Design review of an antibody Fv against Rhodosalinus halophilus acetolactate synthase

The target was acetolactate synthase from Rhodosalinus halophilus, and the sequence used may represent a single domain of the protein.

Target sequence: MPLVVANIPALRAPVLHALRGAALGLVAGLPLGASEPAAPSGQPLEFVEVIAEELPEGPLLRYRYVAPEAGTLTFEAREADFAHLCQAHALPHARAAGQEPARIVVSLAEAPVAFAVYDPDVAQFFEAYRIEDGRCIWEPF

The binder was an antibody Fv of 228 residues, made of heavy and light variable domains.

Starting design: VH: EVQLQQSGAELVRAGSSVKMSCKASGYTSTSSVNNWVKQRPGQGLEWIGYIIIKDGDTKYNEKFKGKTTLTVDKSSSTAYMQLRSLTSEDSAVYFCARRPYDKYGKYLLYWGQGTTLTVSS VL: DIQMTQTTSSLSASLGDRVTISCRASQDIEFFLNWYQQKPDGTVKLLIYYASSLQSGVPSRFSGSGSGTDYSLTISNLEQEDIATYFCQQDYLSPLTFGGGTKLEIK

Computed backbone of the complex, before any changes:
């Protein structure tokens, strides 16, 4: 199959490219604090990449994780994990890179999936957070 | 199966207020997000806002902030929408709709049957 | 706010036809695009979420496609029960916004 490049010309309207150019997240030597962030549920997690977008209201950062067991959790447990990932991992990680996002989107995929690619066999879950005074404020819509 | 039951049709005078309800049957999640959507005849759908059943937190479309108040009765798990200072522009069908909690995106999976509001002069 | 445009407000087709309904966003919405069916009696149901994911219980003759700003709903082998108005809706950014709808009629 051809390697589809996410830099399609028709998608050039105000979408800014990821720090890593939409390639699979290869983050050499970046985890300060050593271990991957833990979620309150105890589910296995792997941080994959961050995709940055510039929006009229400010930067949006998409923090992408692989979480093979996400679909087995209750809504409440998954919601708590999302909030924790935003507050305890994504926002500190962004600030350590010198970024001040207006919003963070956290995504959990049950298997690796490239950004902007739909795979009907892979469940994905998304939650968005507005950043206000250093706090992740859940935006269910 | 989750069902959203909305209160019956309303005929009210201009300048008054109305309060309509939306109750889920077979649905117990306290983290449910109840959305409201307006549809005028021959017009598209407009999102009004949401209320979180668990804690009563709300978000409004700016267009509707001065018009609407969303509340919840936690003991009956019923969401309410009050419209005030009614005009003919408020005559519409109003839907409640709720988001799933284990699917992609933030789409509206469960829809009530709609409440028809007619505002008379 | 993100504007959602369905330029075709009504569409007539014959039973068995393949029809395509278009939806355009005023900015890139990254597949955060849903399709709803509203029957003549006013009832609304979800057909497609995340641009192309088919909701459980929806016939396989419905499909969604698109990316970026341009999305489509396709109905293959049109049936009588498909008489309805179809709305697209983005859930990329608040406020949620809907297209104006495309009313589908059978000749």
């Amino acid at each position: 199959m051809p390697l589809v490049v996410a830099n399609i010309p028709a998608l050039r309207a105000p979408v800014l490219h990821a720090l890593r150019g939409a390639a699979l997240g290869l983050v050499a030597g970046l985890p300060l604090g050593a271990s991957e962030p833990a979620a309150p549920s105890g589910q296995p997690l792997e941080f994959v990449e961050v995709i940055a977008e510039e929006l009229p209201e400010g930067p949006l950062l998409r923090y992408r994780y692989v979480a093979p067991e996400a679909g087995t959790l209750t809504f409440e447990a998954r919601e708590a994990d999302f909030a924790h990932l935003c507050q305890a991992h994504a926002l500190p990680h962004a600030r350590a890179a010198g970024q001040e996002p207006a919003r963070i989107v956290v995504s959990l995929a049950e298997a690796p999936v490239a950004f902007a690619v739909y795979d009907p066999d892979v469940a994905q879950f998304f939650e968005a957070y507005r950043i206000e005074d250093g706090r992740c404020i859940w935006e269910p819509f | 199966e989750v069902q959203l039951q909305q209160s019956g049709a309303e005929l009210v005078r201009a300048g008054s207020s109305v309060k309509m309800s939306c109750k889920a049957s077979g649905y117990t999640s306290t983290s449910s997000v109840n959305n409201w959507v307006k549809q005028r005849p021959g017009q598209g759908l407009e999102w009004i806002g949401y209320i979180i059943i668990k804690d009563g937190d709300t978000k409004y479309n700016e267009k509707f902030k001065g018009k609407t108040t969303l509340t919840v009765d936690k003991s009956s798990s019923t969401a309410y929408m009050q419209l005030r200072s009614l005009t003919s522009e408020d005559s519409a069908v109003y839907f409640c709709a709720r988001r799933p909690y284990d699917k992609y995106g933030k789409y509206l999976l469960y829809w009530g049957q709609g409440t028809t509001l007619t505002v008379s002069s | 706010d993100i504007q959602m445009t369905q330029t075709t407000s009504s569409l007539s087709a014959s039973l068995g036809d393949r029809v395509t309904i278009s939806c355009r966003a005023s900015q890139d919405i990254e597949f955060f695009l849903n399709w709803y069916q509203q029957k003549p009696d006013g009832t609304v149901k979800l057909l497609i979420y995340y641009a192309s994911s088919l909701q459980s219980g929806v016939p396989s003759r419905f499909s969604g496609s698109g990316s970026g700003t341009d999305y489509s709903l396709t109905i293959s082998n049109l049936e009588q029960e498909d008489i309805a108005t179809y709305f697209c809706q983005q859930d990329y950014l608040s406020p949620l916004t809907f297209g104006g709808g495309t009313k589908l009629e059978i000749k």

Binder residues carry the prefix H: or L: for the heavy or light chain, and target residues have no prefix. Numbering is sequential along each chain and follows no antibody scheme. All structures and binding effects described here were predicted by a model, and none was measured in an experiment.

The site spanned helix, strands and loops. It included the helical residues F75, E76 and R78, strand residues such as E53, R62, R103, F126, E127 and W138, a loop from F115 to Y118, and the end of the chain from E139 to F141. The starting design could not be placed on the target with confidence.

Step 1 made H:Y104G and H:K106L in CDR-H3, where neither original residue had contacts that could be reliably assigned. The variant was expected to be a stronger binder than the start and became the current lead. It took a defined pose, with H:L106 against F126 and F141 and H:G104 just grazing Q124 and F125. Leucine probably suited those phenylalanines better than a charged lysine, and glycine may have removed obstructing bulk or let the loop bend. The two effects were not separated.

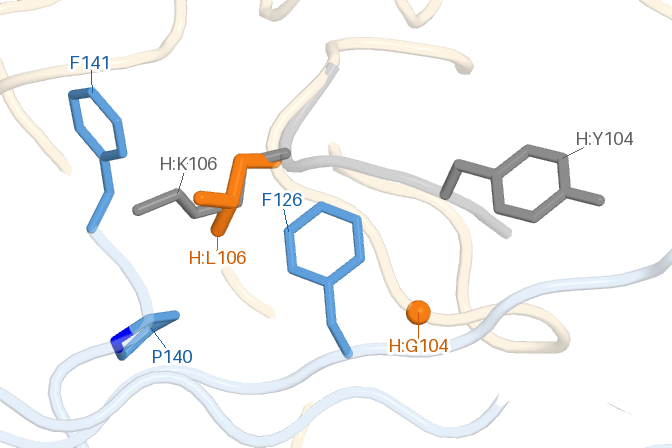
H:Y104G and H:K106L near F126, P140 and F141, with the old binder laid onto the new pose, old side chains in gray, new ones in orange and target residues in blue. Dashes in these pictures mark polar contacts in a single prediction; the text counts only contacts that most of the models share.

Step 2 paired L:E30S in CDR-L1 with L:L93V in CDR-L3. The glutamate had rested on F115 and the leucine on L55. The result was about level by the score, and the current lead stayed. L:S30 made no lasting contact, while L:V93 only brushed F141. Since both side chains could be shortened with little net effect, their original contacts probably contributed little.

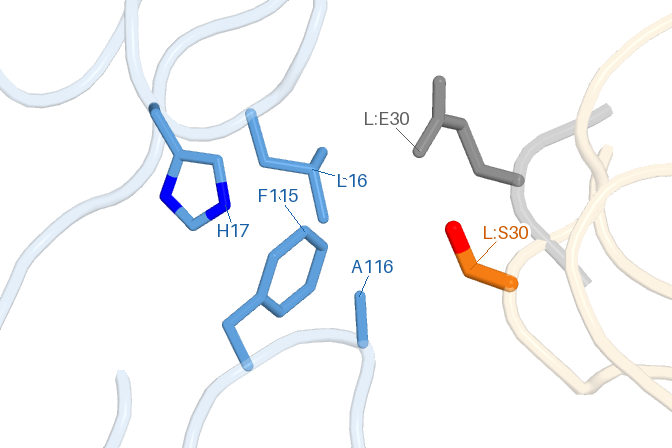
L:E30S with target residues L16, H17, F115 and A116.

Step 3 put aromatic rings at the same positions, with L:E30Y beside F115 and L:L93F beside L55. Predicted binding was essentially unchanged, and the pair was not kept. Each ring met the same partner as its predecessor, but the pose shifted and L:F32 came away from R62. Any benefit from the larger surfaces may have been offset by that rearrangement.

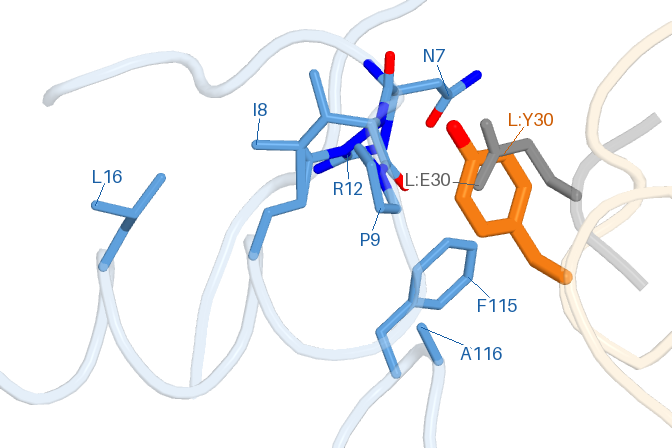
L:E30Y with target residues including R12, L16, F115 and A116.

Step 4 introduced H:R99G in CDR-H3, replacing an arginine that formed salt bridges with E79 and E127. This design was expected to be a much weaker binder and was set aside. It had no dependable pose. The likely cause was the loss of a positive charge that matched an acidic part of the target, although glycine may also have loosened the base of the loop.

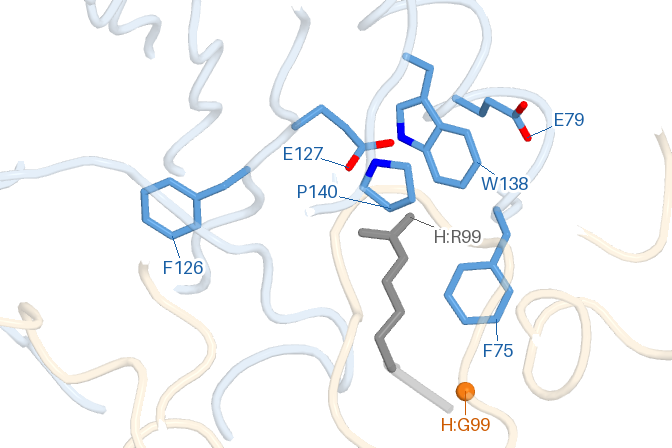
H:R99G with target residues including F75, E79, E127 and W138.

Step 5 combined L:S53D in CDR-L2 with L:S94D in CDR-L3. L:S53 had made only glancing contact with Y118, whereas L:S94 lay against F141. By the score the variant was far inferior, and it was dropped. Its position on the target became uncertain. A carboxylate is costly to strip of water beside an aromatic ring, which could have applied at either position, so neither mutation could be blamed alone.

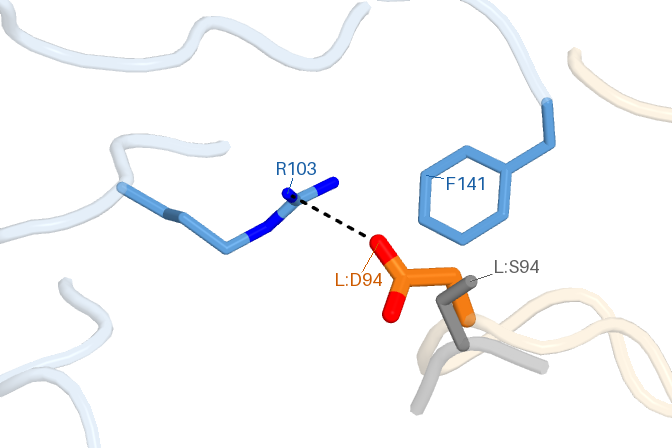
L:S94D with target residues R103 and F141.

Step 6 changed only the serine against F141, through L:S94F. A much weaker binder was predicted, and the current lead was retained. No reliable complex emerged. Although two phenylalanines can pack well together, there may have been too little room here for the added ring, or the loop may have depended on serine for its shape.

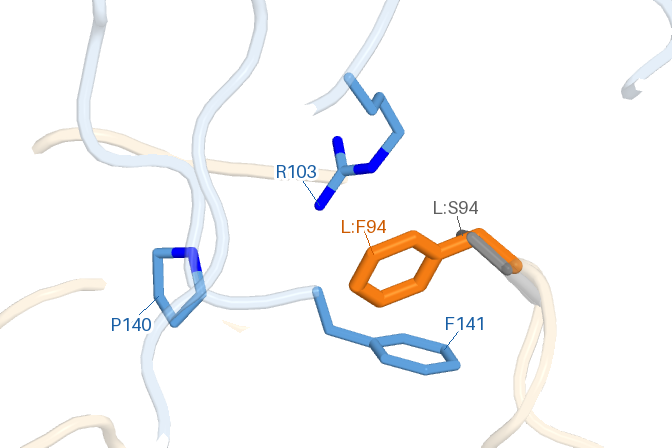
L:S94F laid onto the earlier design's pose, with R103, P140 and F141.

Step 7 made H:Y50E in CDR-H2, where the tyrosine had been in contact with P140 and F141. The mutant was far inferior by the score and was not carried forward. It could not be placed with confidence. Glutamate presumably brought an unwelcome charge to a nonpolar surface while removing the ring that had covered it.

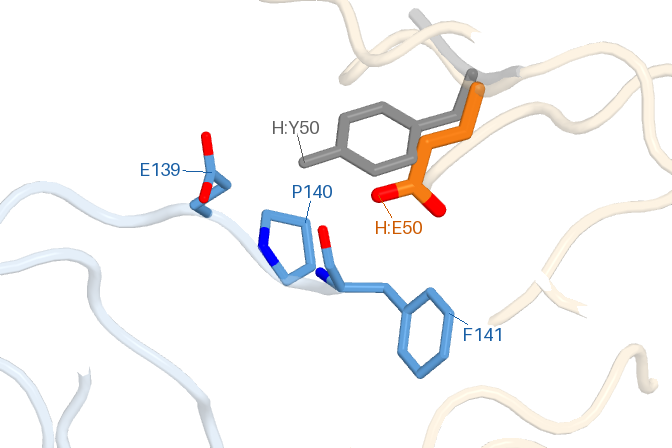
H:Y50E laid onto the earlier design's pose, with E139, P140 and F141.

Step 8 applied L:E30Y by itself, again replacing the glutamate next to F115. This variant was expected to be a stronger binder and became the current lead. L:Y30 covered both F115 and A116, and the neighboring L:F31 reached Y118, although L:F32 lost its contact with R62. An aromatic side chain apparently suited this largely hydrophobic loop better than an acid did. The comparison with step 3 suggested that L:L93F had cancelled the benefit there, showing how a neutral pair can conceal a useful mutation.

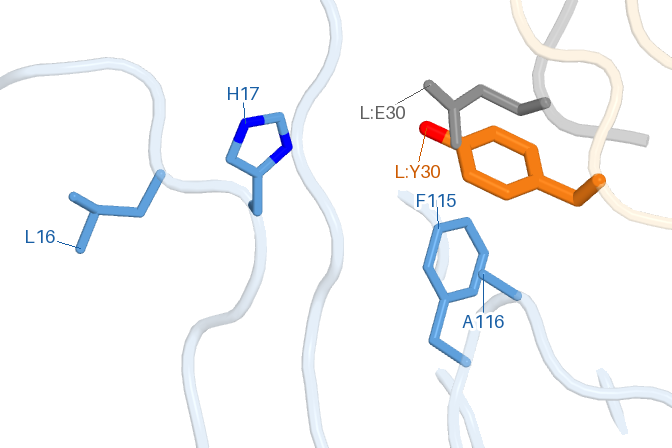
L:E30Y with target residues L16, H17, F115 and A116.

Step 9 tried L:S94I on the serine that still sat against F141. It proved far inferior by the score and was discarded. There was no trustworthy pose from which to read new contacts. A branched aliphatic residue had now fared like the aromatic one, and aspartate had been part of another large loss. Together these results suggested a need for a small, uncharged side chain.

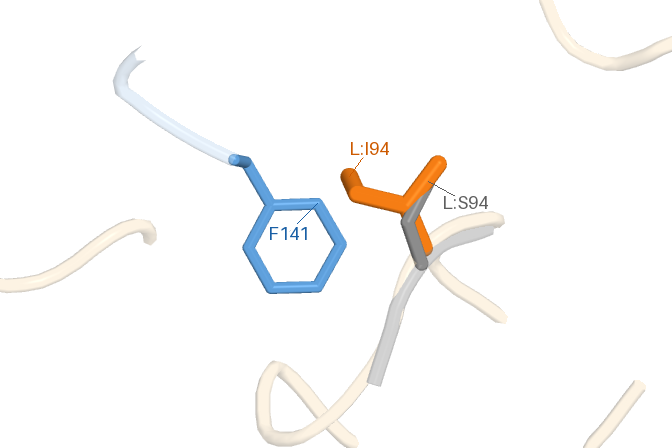
L:S94I laid onto the earlier design's pose, with F141.

Step 10 made H:Y50K, exchanging the tyrosine on P140 and F141 for a lysine. The design was expected to be a far weaker binder, so the current lead stood. The pose was again unresolved. Because positive and negative replacements had behaved alike, the sign of the charge was unlikely to be the issue. Burying any charge there, or losing the ring, remained plausible explanations.

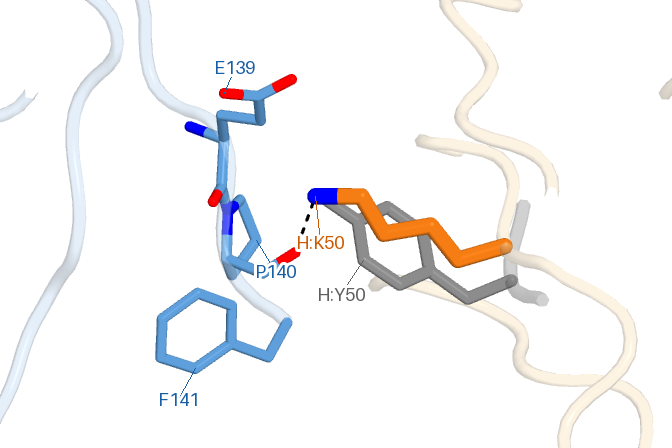
H:Y50K with target residues E139, P140 and F141.

Step 11 brought together H:Y50P, H:Y101V and L:Y92Q. H:Y50 had lain on P140 and F141. In CDR-H3, H:Y101 had touched F75 and hydrogen bonded to E76. In CDR-L3, L:Y92 had hydrogen bonded to E53 and met R62 through both packing and a backbone hydrogen bond. The combination was far superior by the score, and all three mutations entered the current lead.

The pose shifted. H:P50 kept contact with P140, while H:V33 and H:N35 in CDR-H1 settled against F141. H:V101 only skimmed F75 and R78, and L:Q92 lay against R62 and hydrogen bonded to it. H:K59 gave up its contacts with E139 and the F141 backbone, and traded a like-charged neighbor, R103, for another, R130. Removing bulky rings may have allowed a closer fit around F141, but no single mutation could be credited. The result did show that the ring at H:50 was dispensable in this setting, making charge the likelier problem in steps 7 and 10.

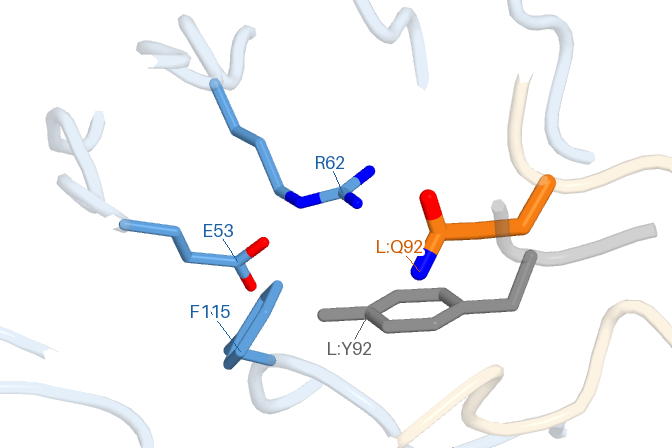
L:Y92Q with target residues E53, R62 and F115.

Step 12 made the conservative mutation H:D102E in CDR-H3, at an aspartate that scarcely reached R78. The variant was expected to be a stronger binder and was adopted as the current lead. The glutamate had equally faint contact with R78. Elsewhere, H:S31 replaced H:S29 as a hydrogen bond partner of E76, and L:S94 no longer packed against F141. The longer acid may have improved the local electrostatics or adjusted the loop, but the contacts did not clearly explain the gain.

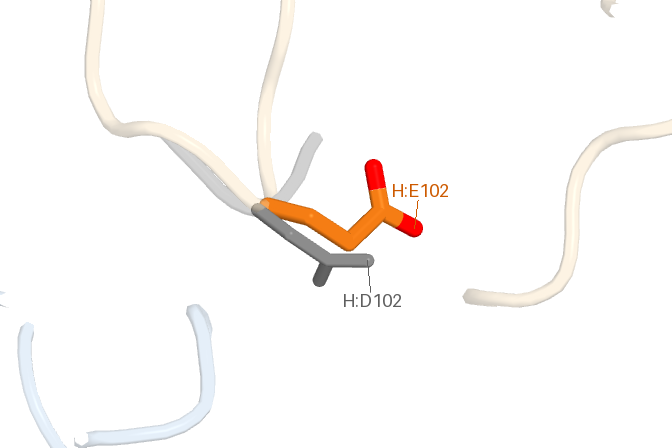
H:D102E, with no target residue close enough to be drawn.

Step 13 introduced H:N35D at the asparagine now lying against F141. Predicted binding was much weaker, and the mutation was not kept. The Fv no longer had a well-defined placement. Asparagine and aspartate are nearly the same size, so crowding was an unlikely cause. More probably, the position could not accommodate a negative charge beside F141 or needed the amide as a hydrogen bond donor.

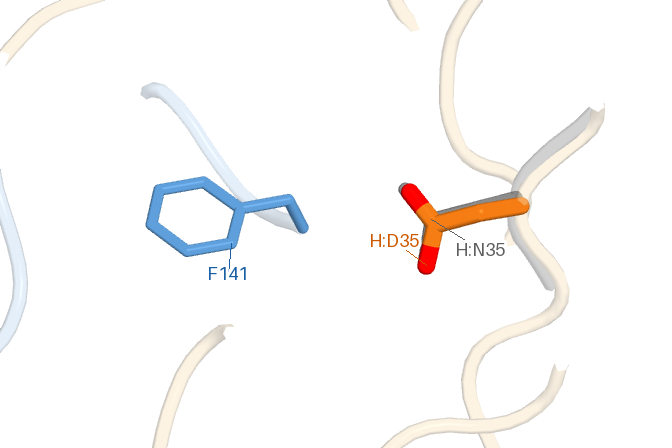
H:N35D laid onto the earlier design's pose, with F141.

Step 14 combined H:N35M, H:R99S and L:Y30V. H:N35 had touched F141. H:R99 had formed a salt bridge with E127, leaned on F141 and hydrogen bonded to its backbone. L:Y30 had by then spread across E53, R62, F115 and A116, with a hydrogen bond to E53. The variant was far inferior by the score and was rejected. No credible pose remained. Step 4 made the loss of arginine a likely contributor, but the other mutations also altered residues at the interface and could have added to the cost.

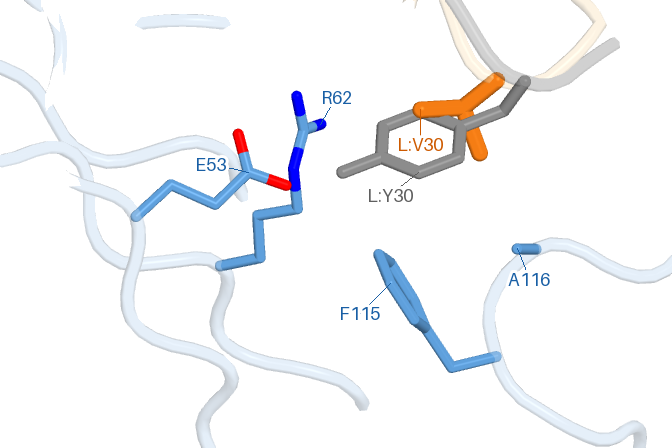
L:Y30V laid onto the earlier design's pose, with E53, R62, F115 and A116.

Step 15 paired H:K103R in CDR-H3 with L:Y50P in CDR-L2. The lysine had been in marginal contact with R78 and F125, and the tyrosine had rested on Y118. A much weaker binder was expected, leaving the current lead in place. Both new residues kept the same partners, but H:V33 and H:N35 came off F141 and H:S31 lost its packing against E76. Meanwhile H:P50 reached F141 and H:K59 reached E139. Proline may have distorted CDR-L2 and changed how the whole Fv sat, though the local contacts did not explain the loss and neither mutation was tested alone.

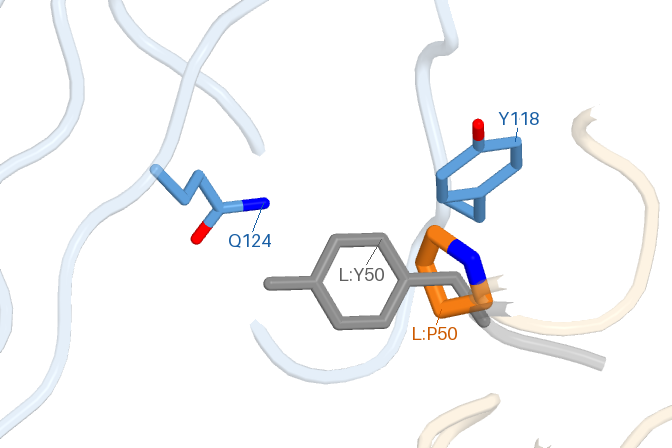
L:Y50P with target residues Y118 and Q124.

Step 16 made H:S31H and H:V33M in CDR-H1, along with H:K54R in CDR-H2. H:S31 had contacted F75 and E76 and hydrogen bonded to the latter, H:V33 had sat on F141, and H:K54 had only grazed E76. By the score this design was far inferior, and it was not retained. H:R54 gained a salt bridge with E76, but H:H31 kept only F75, and H:M33 made little contact with either F75 or F141. F141 lost its packing with H:R99 and met H:W47 and H:P50 instead. The new salt bridge apparently could not compensate for the altered fit around F141.

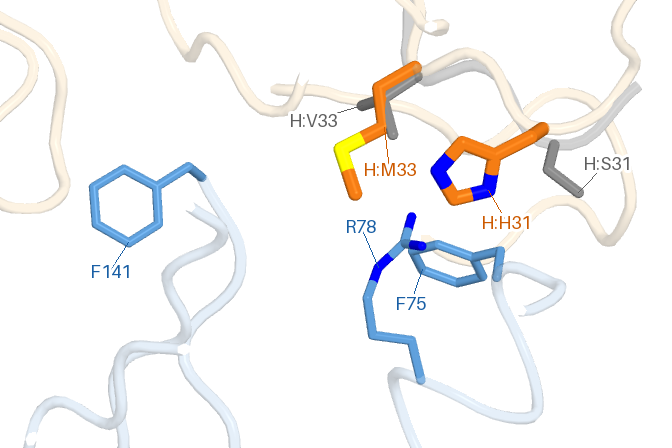
H:S31H and H:V33M near F75, R78 and F141, with the old binder laid onto the new pose.

Step 17 combined the reversion L:Y30E with L:D91T and L:S94I in CDR-L3. L:Y30 had engaged E53, R62, F115 and A116, L:D91 had lain against F141, and L:S94 had made a backbone hydrogen bond to R103. The variant was expected to be a far weaker binder and was set aside. It adopted a different pose, with L:E30 close to the like-charged E57. L:T91 touched F141 and made a backbone hydrogen bond to R103, while L:I94 met P140. Steps 8 and 9 suggested that both the reversion and the isoleucine were costly, and the effect of L:D91T remained unknown.

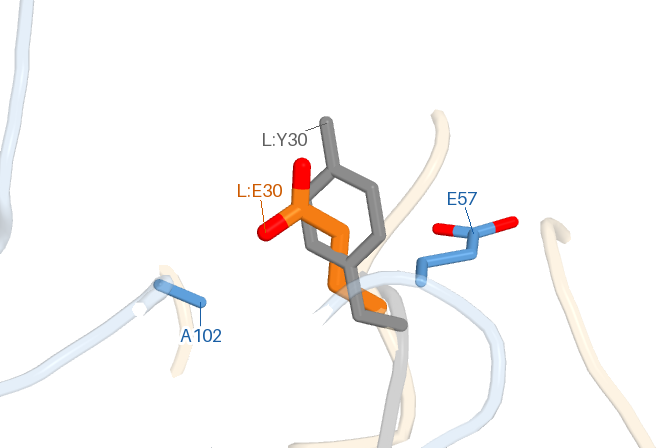
L:Y30E near E57 and A102, with the old binder laid onto the new pose.

The best design overall came from step 12. It carried H:Y50P, H:Y101V, H:D102E, H:Y104G, H:K106L, L:E30Y and L:Y92Q. It was far superior to the start by the score, and its interface was predicted with confidence.

Final design: VH: EVQLQQSGAELVRAGSSVKMSCKASGYTSTSSVNNWVKQRPGQGLEWIGPIIIKDGDTKYNEKFKGKTTLTVDKSSSTAYMQLRSLTSEDSAVYFCARRPVEKGGLYLLYWGQGTTLTVSS VL: DIQMTQTTSSLSASLGDRVTISCRASQDIYFFLNWYQQKPDGTVKLLIYYASSLQSGVPSRFSGSGSGTDYSLTISNLEQEDIATYFCQQDQLSPLTFGGGTKLEIK

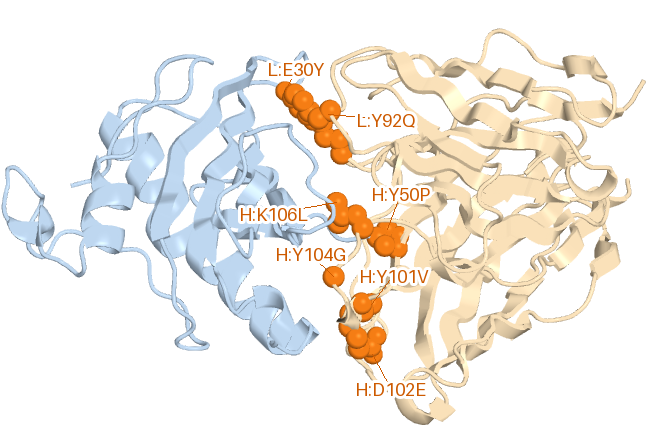
The whole final complex, with the target in pale blue, the binder in pale orange and the side chains that differ from the start as orange spheres.

The predictions favored a binder that closely surrounded F141, using H:V33, H:N35, H:R99, H:L106, L:D91 and L:L96. Single mutations gave the clearest support for arginine at H:99, which also paired with E127, and for a neutral amide over an acid at H:35. They also favored glutamate over aspartate at H:102, for unclear reasons. A second, largely aromatic patch suited tyrosine at L:30 against F115 and A116, with L:F31, L:F32 and L:Y50 extending the coverage over Y118 and F126.

Other preferences rested on combined mutations. These were a hydrophobic leucine at H:106 with glycine at H:104, compact nonpolar residues at H:50 and H:101 facing P140 and F75, and glutamine at L:92 to hydrogen bond with R62. The predictions argued against removing H:R99, placing either charge at H:50 or an acid at H:35, and putting a bulky residue in place of L:S94. With less certainty, they also disfavored proline at L:50 and larger side chains at H:31 and H:33, which appeared in variants that disturbed the packing around F141.